# Fitting an antibody Fv to the strands of a KOW domain protein

The site on this KOW domain-containing protein from Gemmatimonadota poses a mixed chemical problem. Its β-strands expose backbone groups that need hydrogen-bond partners, while small hydrophobic side chains lie among acidic and basic ones. A binder has to cover the nonpolar patches without burying a charge unpaired.

Target sequence: MANIDDCVPGRRARVLQTGVARVAGKTGTIVEVSRTRRPPTGPLKDRVTLDVPGHGEVAFNPADVEVLPDDA

Starting Fv: VH: QVQLVQSGAEVKKPGSSVKVSCKASGGTSTYYSFNWVRQAPGQGLEWMGGINLVVGKANYAQKFQGRVTITADKSTSTAYMELSSLRSEDTAVYYCARTSTYIRDGESLEEVWGQGTTVTVSS VL: QSVLTQPPSASGTPGQRVTISCSGSSSDIDILFFNWYQQLPGTAPKLLIYDDDNRPSGVPDRFSGSKSGTSASLAISGLQSEDEADYYCAALYIINARWVFGGGIKLTVL

Every structure and binding outcome here comes from computation, not experiment. Numbering is sequential along each chain. Each variant is compared with the template, the best design up to that point.

In the starting model, heavy T101 and I103 of CDR-H3 pair with the backbone of target V33 and R35, and CDR-H2 covers target V31. CDR-L2 faces target T36, R38, K45 and R47, while CDR-L1 and CDR-L3 meet the strand carrying target E57 and A59.

## Light A97F

Light A97F, in CDR-L3, leaves predicted affinity about the same. Like alanine, phenylalanine rests against target E57 and hydrogen-bonds to it through the backbone. Heavy N59 gains a hydrogen bond to target E57 and light I95 meets target V58, but these additions bring no clear benefit. The template keeps alanine.

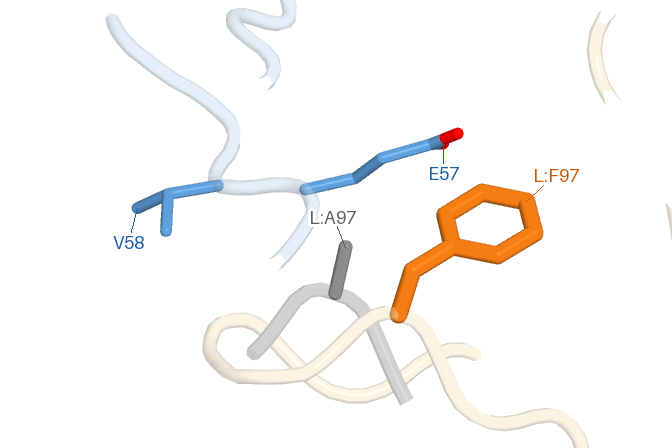
Light A97F with target E57 and V58, showing the old side chain in gray, the new one in orange and target residues in blue. Here and below, any dashes link polar atoms that lie close in one sampled model; the text follows the consensus of the predictions, so the two can differ.

## Light N96G

Predicted affinity increases with light N96G, also in CDR-L3. Asparagine only grazes target H55 and E57, whereas glycine forms a main-chain hydrogen bond with E57. Light I95 also settles against target V58, and light D51 gains a hydrogen bond to target T36 and a salt bridge to target K45. The benefit may come from a small reseating of the light chain more than from glycine itself. This variant becomes the template.

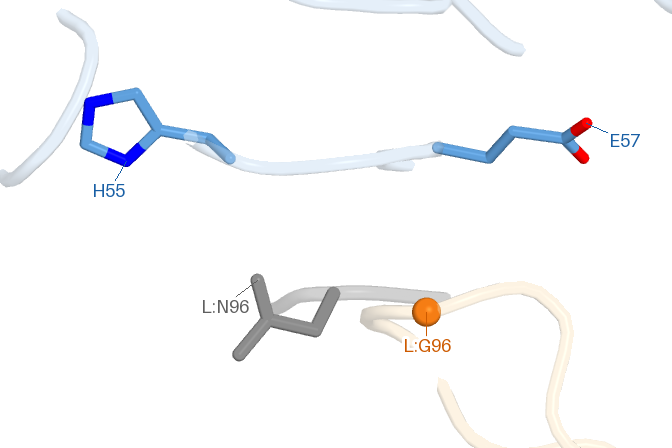
Light N96G beside target H55 and E57.

## Light I95F

Light I95F makes no appreciable difference to predicted affinity. Isoleucine at this CDR-L3 position touches target V58, and the larger ring extends to target V20 and R22 as well. Meanwhile light N54 loses its hydrogen bond to the backbone of target R37, which may offset the broader coverage. Isoleucine stays.

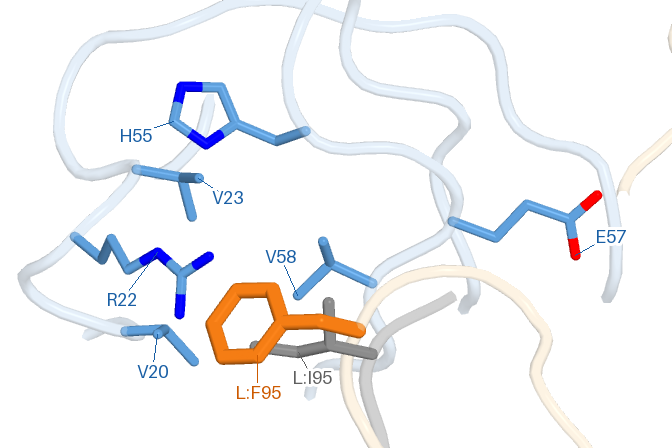
Light I95F among target residues including V20, R22 and V58.

## Light D52W

In CDR-L2, light D52W gives a predicted loss. The aspartate lies just within reach of target K45 in this template, and tryptophan finds no lasting partner. Even a loosely placed negative charge may help near a basic surface, a benefit that a neutral indole cannot supply. The mutation is dropped.

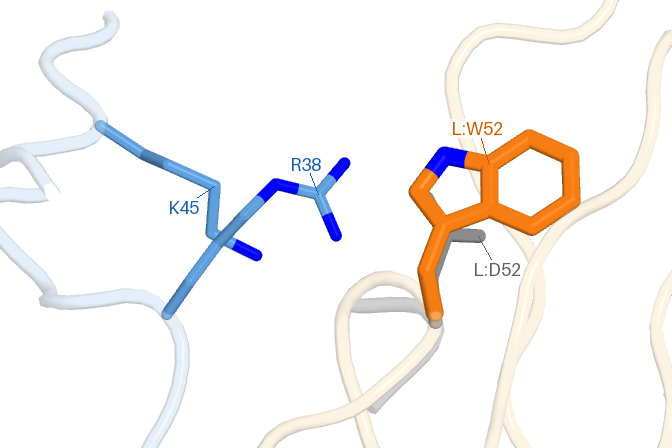
Light D52W with target R38 and K45.

## Heavy Y102W

Predicted affinity holds about level with heavy Y102W in CDR-H3. Both rings lie on the hydrophobic patch formed by target V8, P9 and V33. Tyrosine apparently covers the available surface already, leaving little for a larger ring to add. The template retains it.

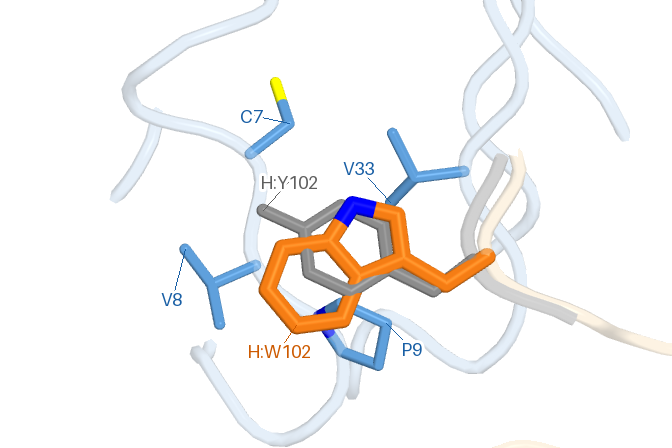
Heavy Y102W with target C7, V8, P9 and V33.

## Heavy I103T

With heavy I103T, one residue along CDR-H3, predicted affinity decreases. Threonine preserves the main-chain pairing with target V33 and R35 and adds a hydrogen bond to the R35 backbone, but it gives up isoleucine's contact with target S34. Light D51 also loses its hydrogen bond to target T36 and salt bridge to target K45, and light N54 releases target R37. The new polar bond seems a poor exchange for the fit of isoleucine, which stays.

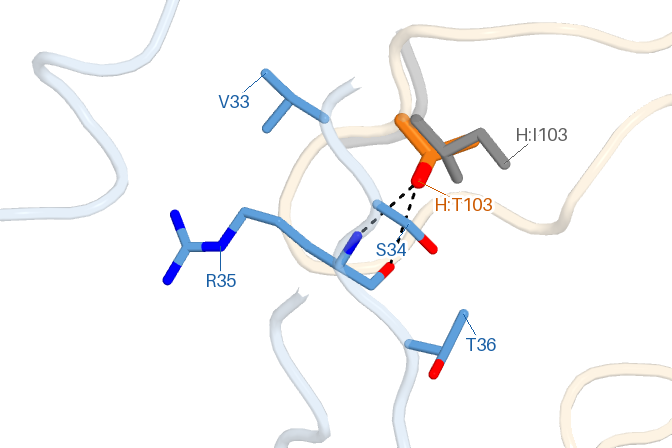
Heavy I103T along target V33, S34, R35 and T36.

## Light D52Y

Light D52Y brings a predicted loss. Aspartate's marginal contact with target K45 disappears, and tyrosine makes no stable replacement. Light D51 and N54 lose their backbone hydrogen bonds to target K45 and R37, respectively, and light I95 leaves target V58. Together with the tryptophan result, this suggests a preference for a small acidic residue, although size and charge are not separated. The template is unchanged.

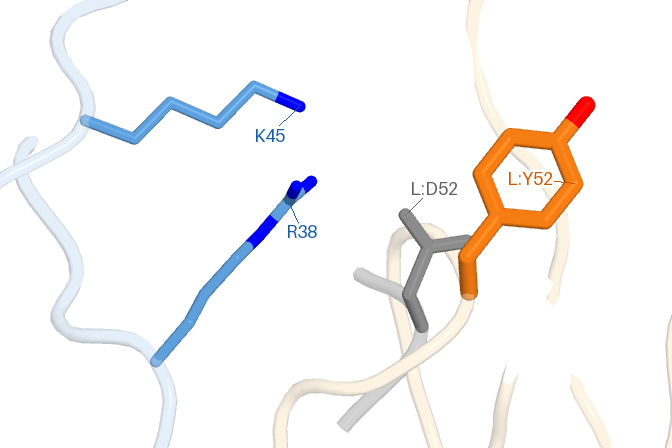
Light D52Y with target R38 and K45.

## Light D53S

Predicted affinity decreases with light D53S in CDR-L2. Aspartate lies against target R38 and forms a salt bridge with it, while neutral serine merely brushes target R38 and P39. Light D51 also loses its bonds to target K45, and light L32 parts from target R47. The charge pair probably helps hold the loop against this basic region, and aspartate is retained.

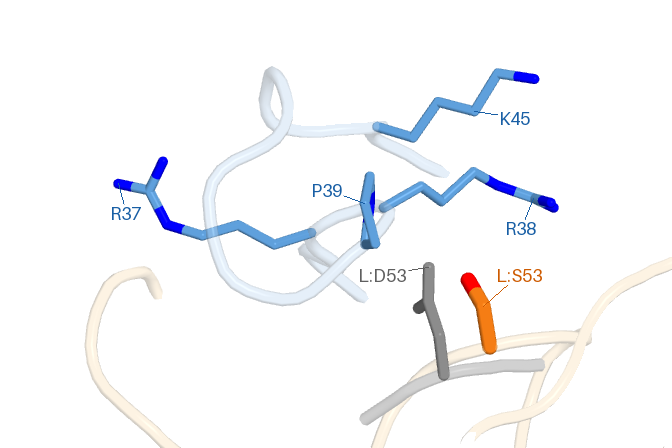
Light D53S near target R37, R38, P39 and K45.

## Heavy I103L

Heavy I103L results in a predicted loss. Leucine keeps the backbone bonds to target V33 and R35 and the contact with target S34, so the local contacts do not explain the outcome. Farther away, light L32 loses target R47 and light D51 loses its hydrogen bond to target T36. Moving the side-chain branch may subtly shift how the Fv sits. Isoleucine remains.

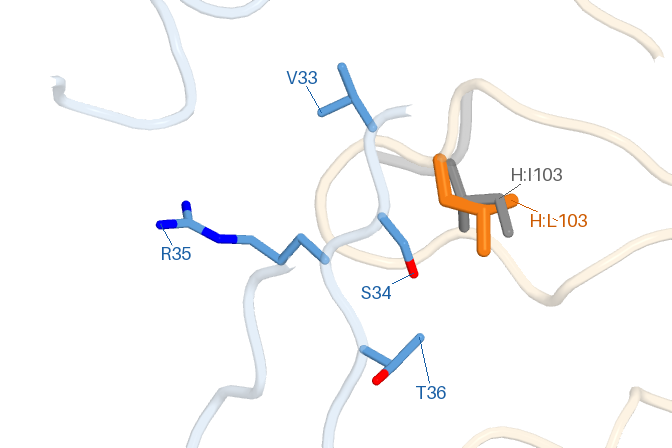
Heavy I103L beside target V33 through T36.

## Heavy D105P

For heavy D105P in CDR-H3, predicted affinity decreases. Proline touches target R35 as aspartate does and reaches nothing new, while light D51 loses its hydrogen bond to target T36 and salt bridge to target K45. Proline restricts the backbone and lacks an amide hydrogen, either of which may be awkward so close to the paired strand. It is not carried forward.

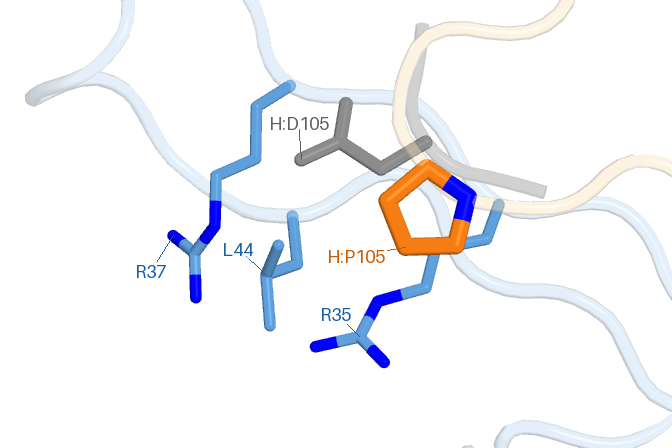
Heavy D105P with target R35, R37 and L44.

## Heavy D105L

Heavy D105L produces a predicted gain. Leucine maintains the contact with target R35 and also reaches target L44. That leucine and the aliphatic stem of the arginine offer a nonpolar surface that plausibly suits a hydrocarbon side chain. Since proline also removes the charge, the benefit more likely reflects leucine's reach and freer backbone than neutrality alone. This variant, which also carries light N96G, becomes the template.

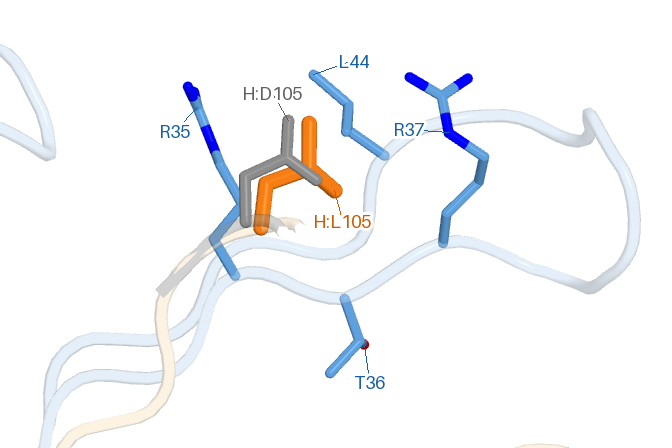
Heavy D105L with target R35, T36, R37 and L44.

## Light N54S

Light N54S, in CDR-L2, leads to a predicted loss. Asparagine sits against target T36 in this template, and the shorter serine instead hydrogen-bonds to target K45. Heavy K57 also loses its close packing with target D51. The new, probably exposed, hydrogen bond appears not to repay the lost contact, so asparagine stays.

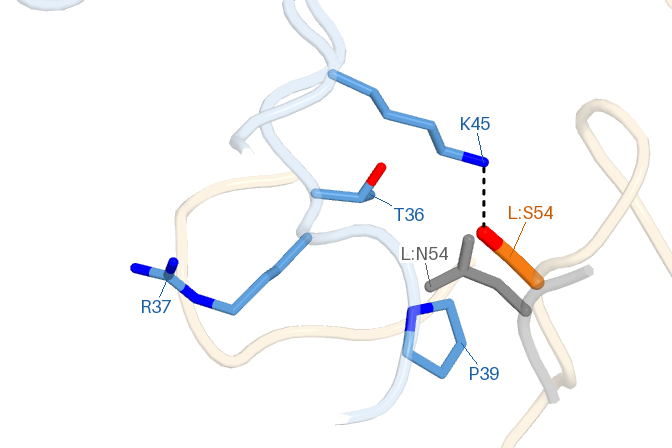
Light N54S near target T36, R37, P39 and K45.

## Light L32Q

Predicted affinity decreases with light L32Q in CDR-L1. Leucine spans target R47 and A59. Glutamine keeps the A59 contact and hydrogen-bonds to its backbone, but lets go of R47.

The changes spread widely. Heavy L105 gains a main-chain bond with target R35, light D30 a salt bridge with target R22, and light D51 closer contact with target R47. Against that, heavy Y102 leaves target V8, and light D51 and G96 lose their hydrogen bonds to target T36 and E57, respectively. No single exchange clearly accounts for the result, and the template keeps leucine.

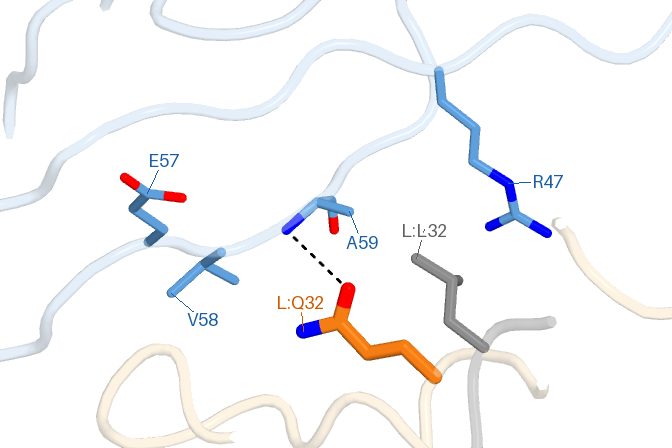
Light L32Q with target R47, E57, V58 and A59.

## Heavy K57L

Heavy K57L, in CDR-H2, is roughly neutral for predicted affinity. Lysine lies along target D51 and forms a salt bridge with it, whereas leucine scarcely reaches it. The bridge thus seems to contribute little, perhaps because its attraction is balanced by the cost of stripping water from the charges. Lysine is retained.

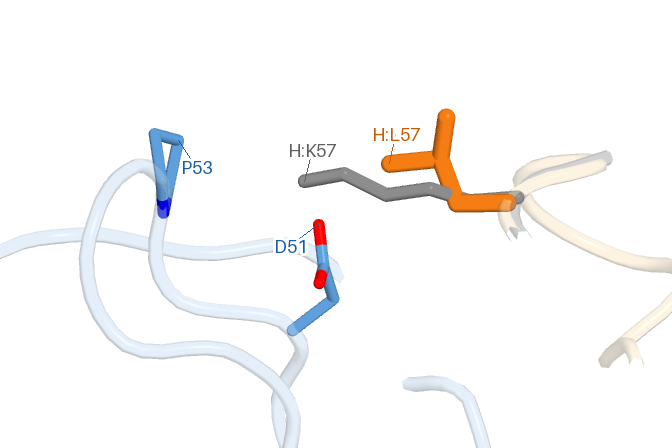
Heavy K57L beside target D51 and P53.

## Light L92R

With light L92R in CDR-L3, predicted affinity increases. Leucine has no persistent contact with the target, but the longer arginine forms a salt bridge with target E32. Heavy T101 already lies against this glutamate, so arginine may be supplying a countercharge to a partly covered acid. The mutation joins light N96G and heavy D105L in the template.

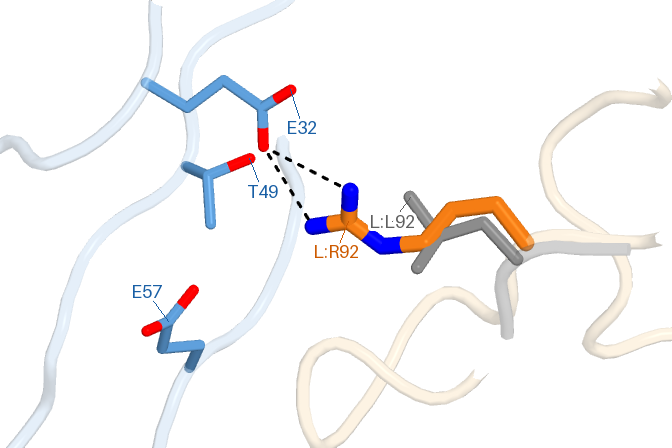
Light L92R with target E32, T49 and E57.

## Light G96N

Light G96N, which restores the starting residue, leaves predicted affinity essentially unchanged. Asparagine now makes the same main-chain hydrogen bond with target E57 as glycine does. Glycine is therefore not required for that bond, and its earlier advantage seems to depend on the surrounding sequence. The template continues with glycine.

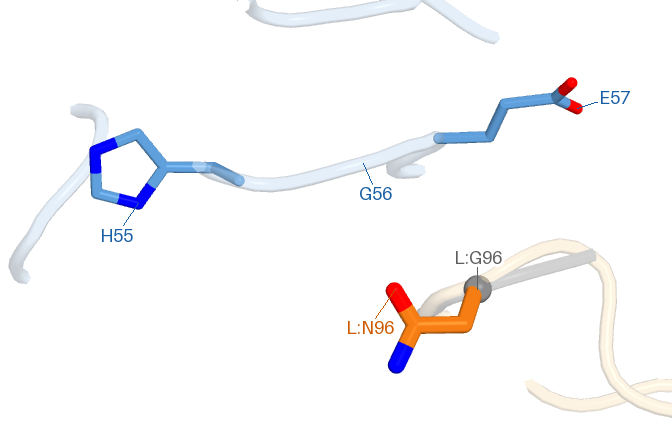
Light G96N beside target H55, G56 and E57.

## Light L32Y

Predicted affinity stays about the same with light L32Y. Tyrosine spans target R47 and A59 as leucine does. Light D51 moves against target R47 and light D52 forms a salt bridge with it, while light N54 trades its bond to the target R37 backbone for contact with target T36. Set beside glutamine, this suggests that covering both R47 and A59 matters more than whether the side chain is aliphatic or aromatic. Leucine stays.

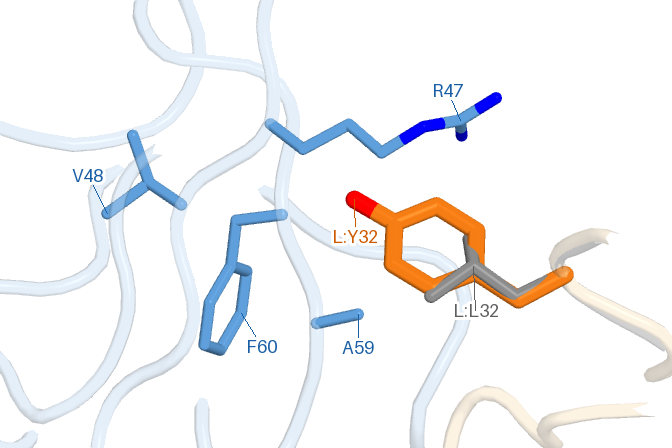
Light L32Y with target R47, V48, A59 and F60.

## Heavy D105L with light L92R and N96G

The best design carries these three mutations and shows a large predicted gain over the starting Fv, with a confidently modelled interface.

Final Fv: VH: QVQLVQSGAEVKKPGSSVKVSCKASGGTSTYYSFNWVRQAPGQGLEWMGGINLVVGKANYAQKFQGRVTITADKSTSTAYMELSSLRSEDTAVYYCARTSTYIRLGESLEEVWGQGTTVTVSS VL: QSVLTQPPSASGTPGQRVTISCSGSSSDIDILFFNWYQQLPGTAPKLLIYDDDNRPSGVPDRFSGSKSGTSASLAISGLQSEDEADYYCAARYIIGARWVFGGGIKLTVL

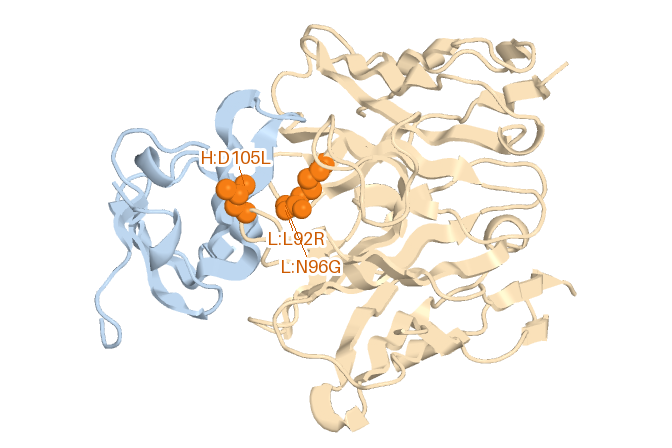
The whole final complex, with the target in pale blue, the binder in pale orange and side chains that differ from the start as orange spheres.

## What this target wants from a binder

The predictions favor a CDR-H3 that pairs with the backbone of target V33 and R35 and surrounds that pairing with nonpolar contact. This means an aromatic ring at heavy 102 over target V8, P9 and V33, isoleucine at heavy 103 against target S34, and leucine at heavy 105 reaching target L44. CDR-H2 covers target V31, though its salt bridge from heavy K57 appears dispensable.

On the light chain, the predictions favor matched charges: arginine at light 92 for target E32, and aspartates at light 51 to 53 facing target R38, K45 and R47. Leucine or tyrosine suits light 32. CDR-L3 should offer its backbone to target E57, which either glycine or asparagine at light 96 can do in the final background.

The models argue against aromatics at light 52, serine at light 53 or 54, glutamine at light 32, threonine or leucine at heavy 103, and proline at heavy 105. Extra aromatic bulk at light 95, light 97 or heavy 102 brings no predicted gain, and a new hydrogen bond is a poor trade here when it displaces existing side-chain packing.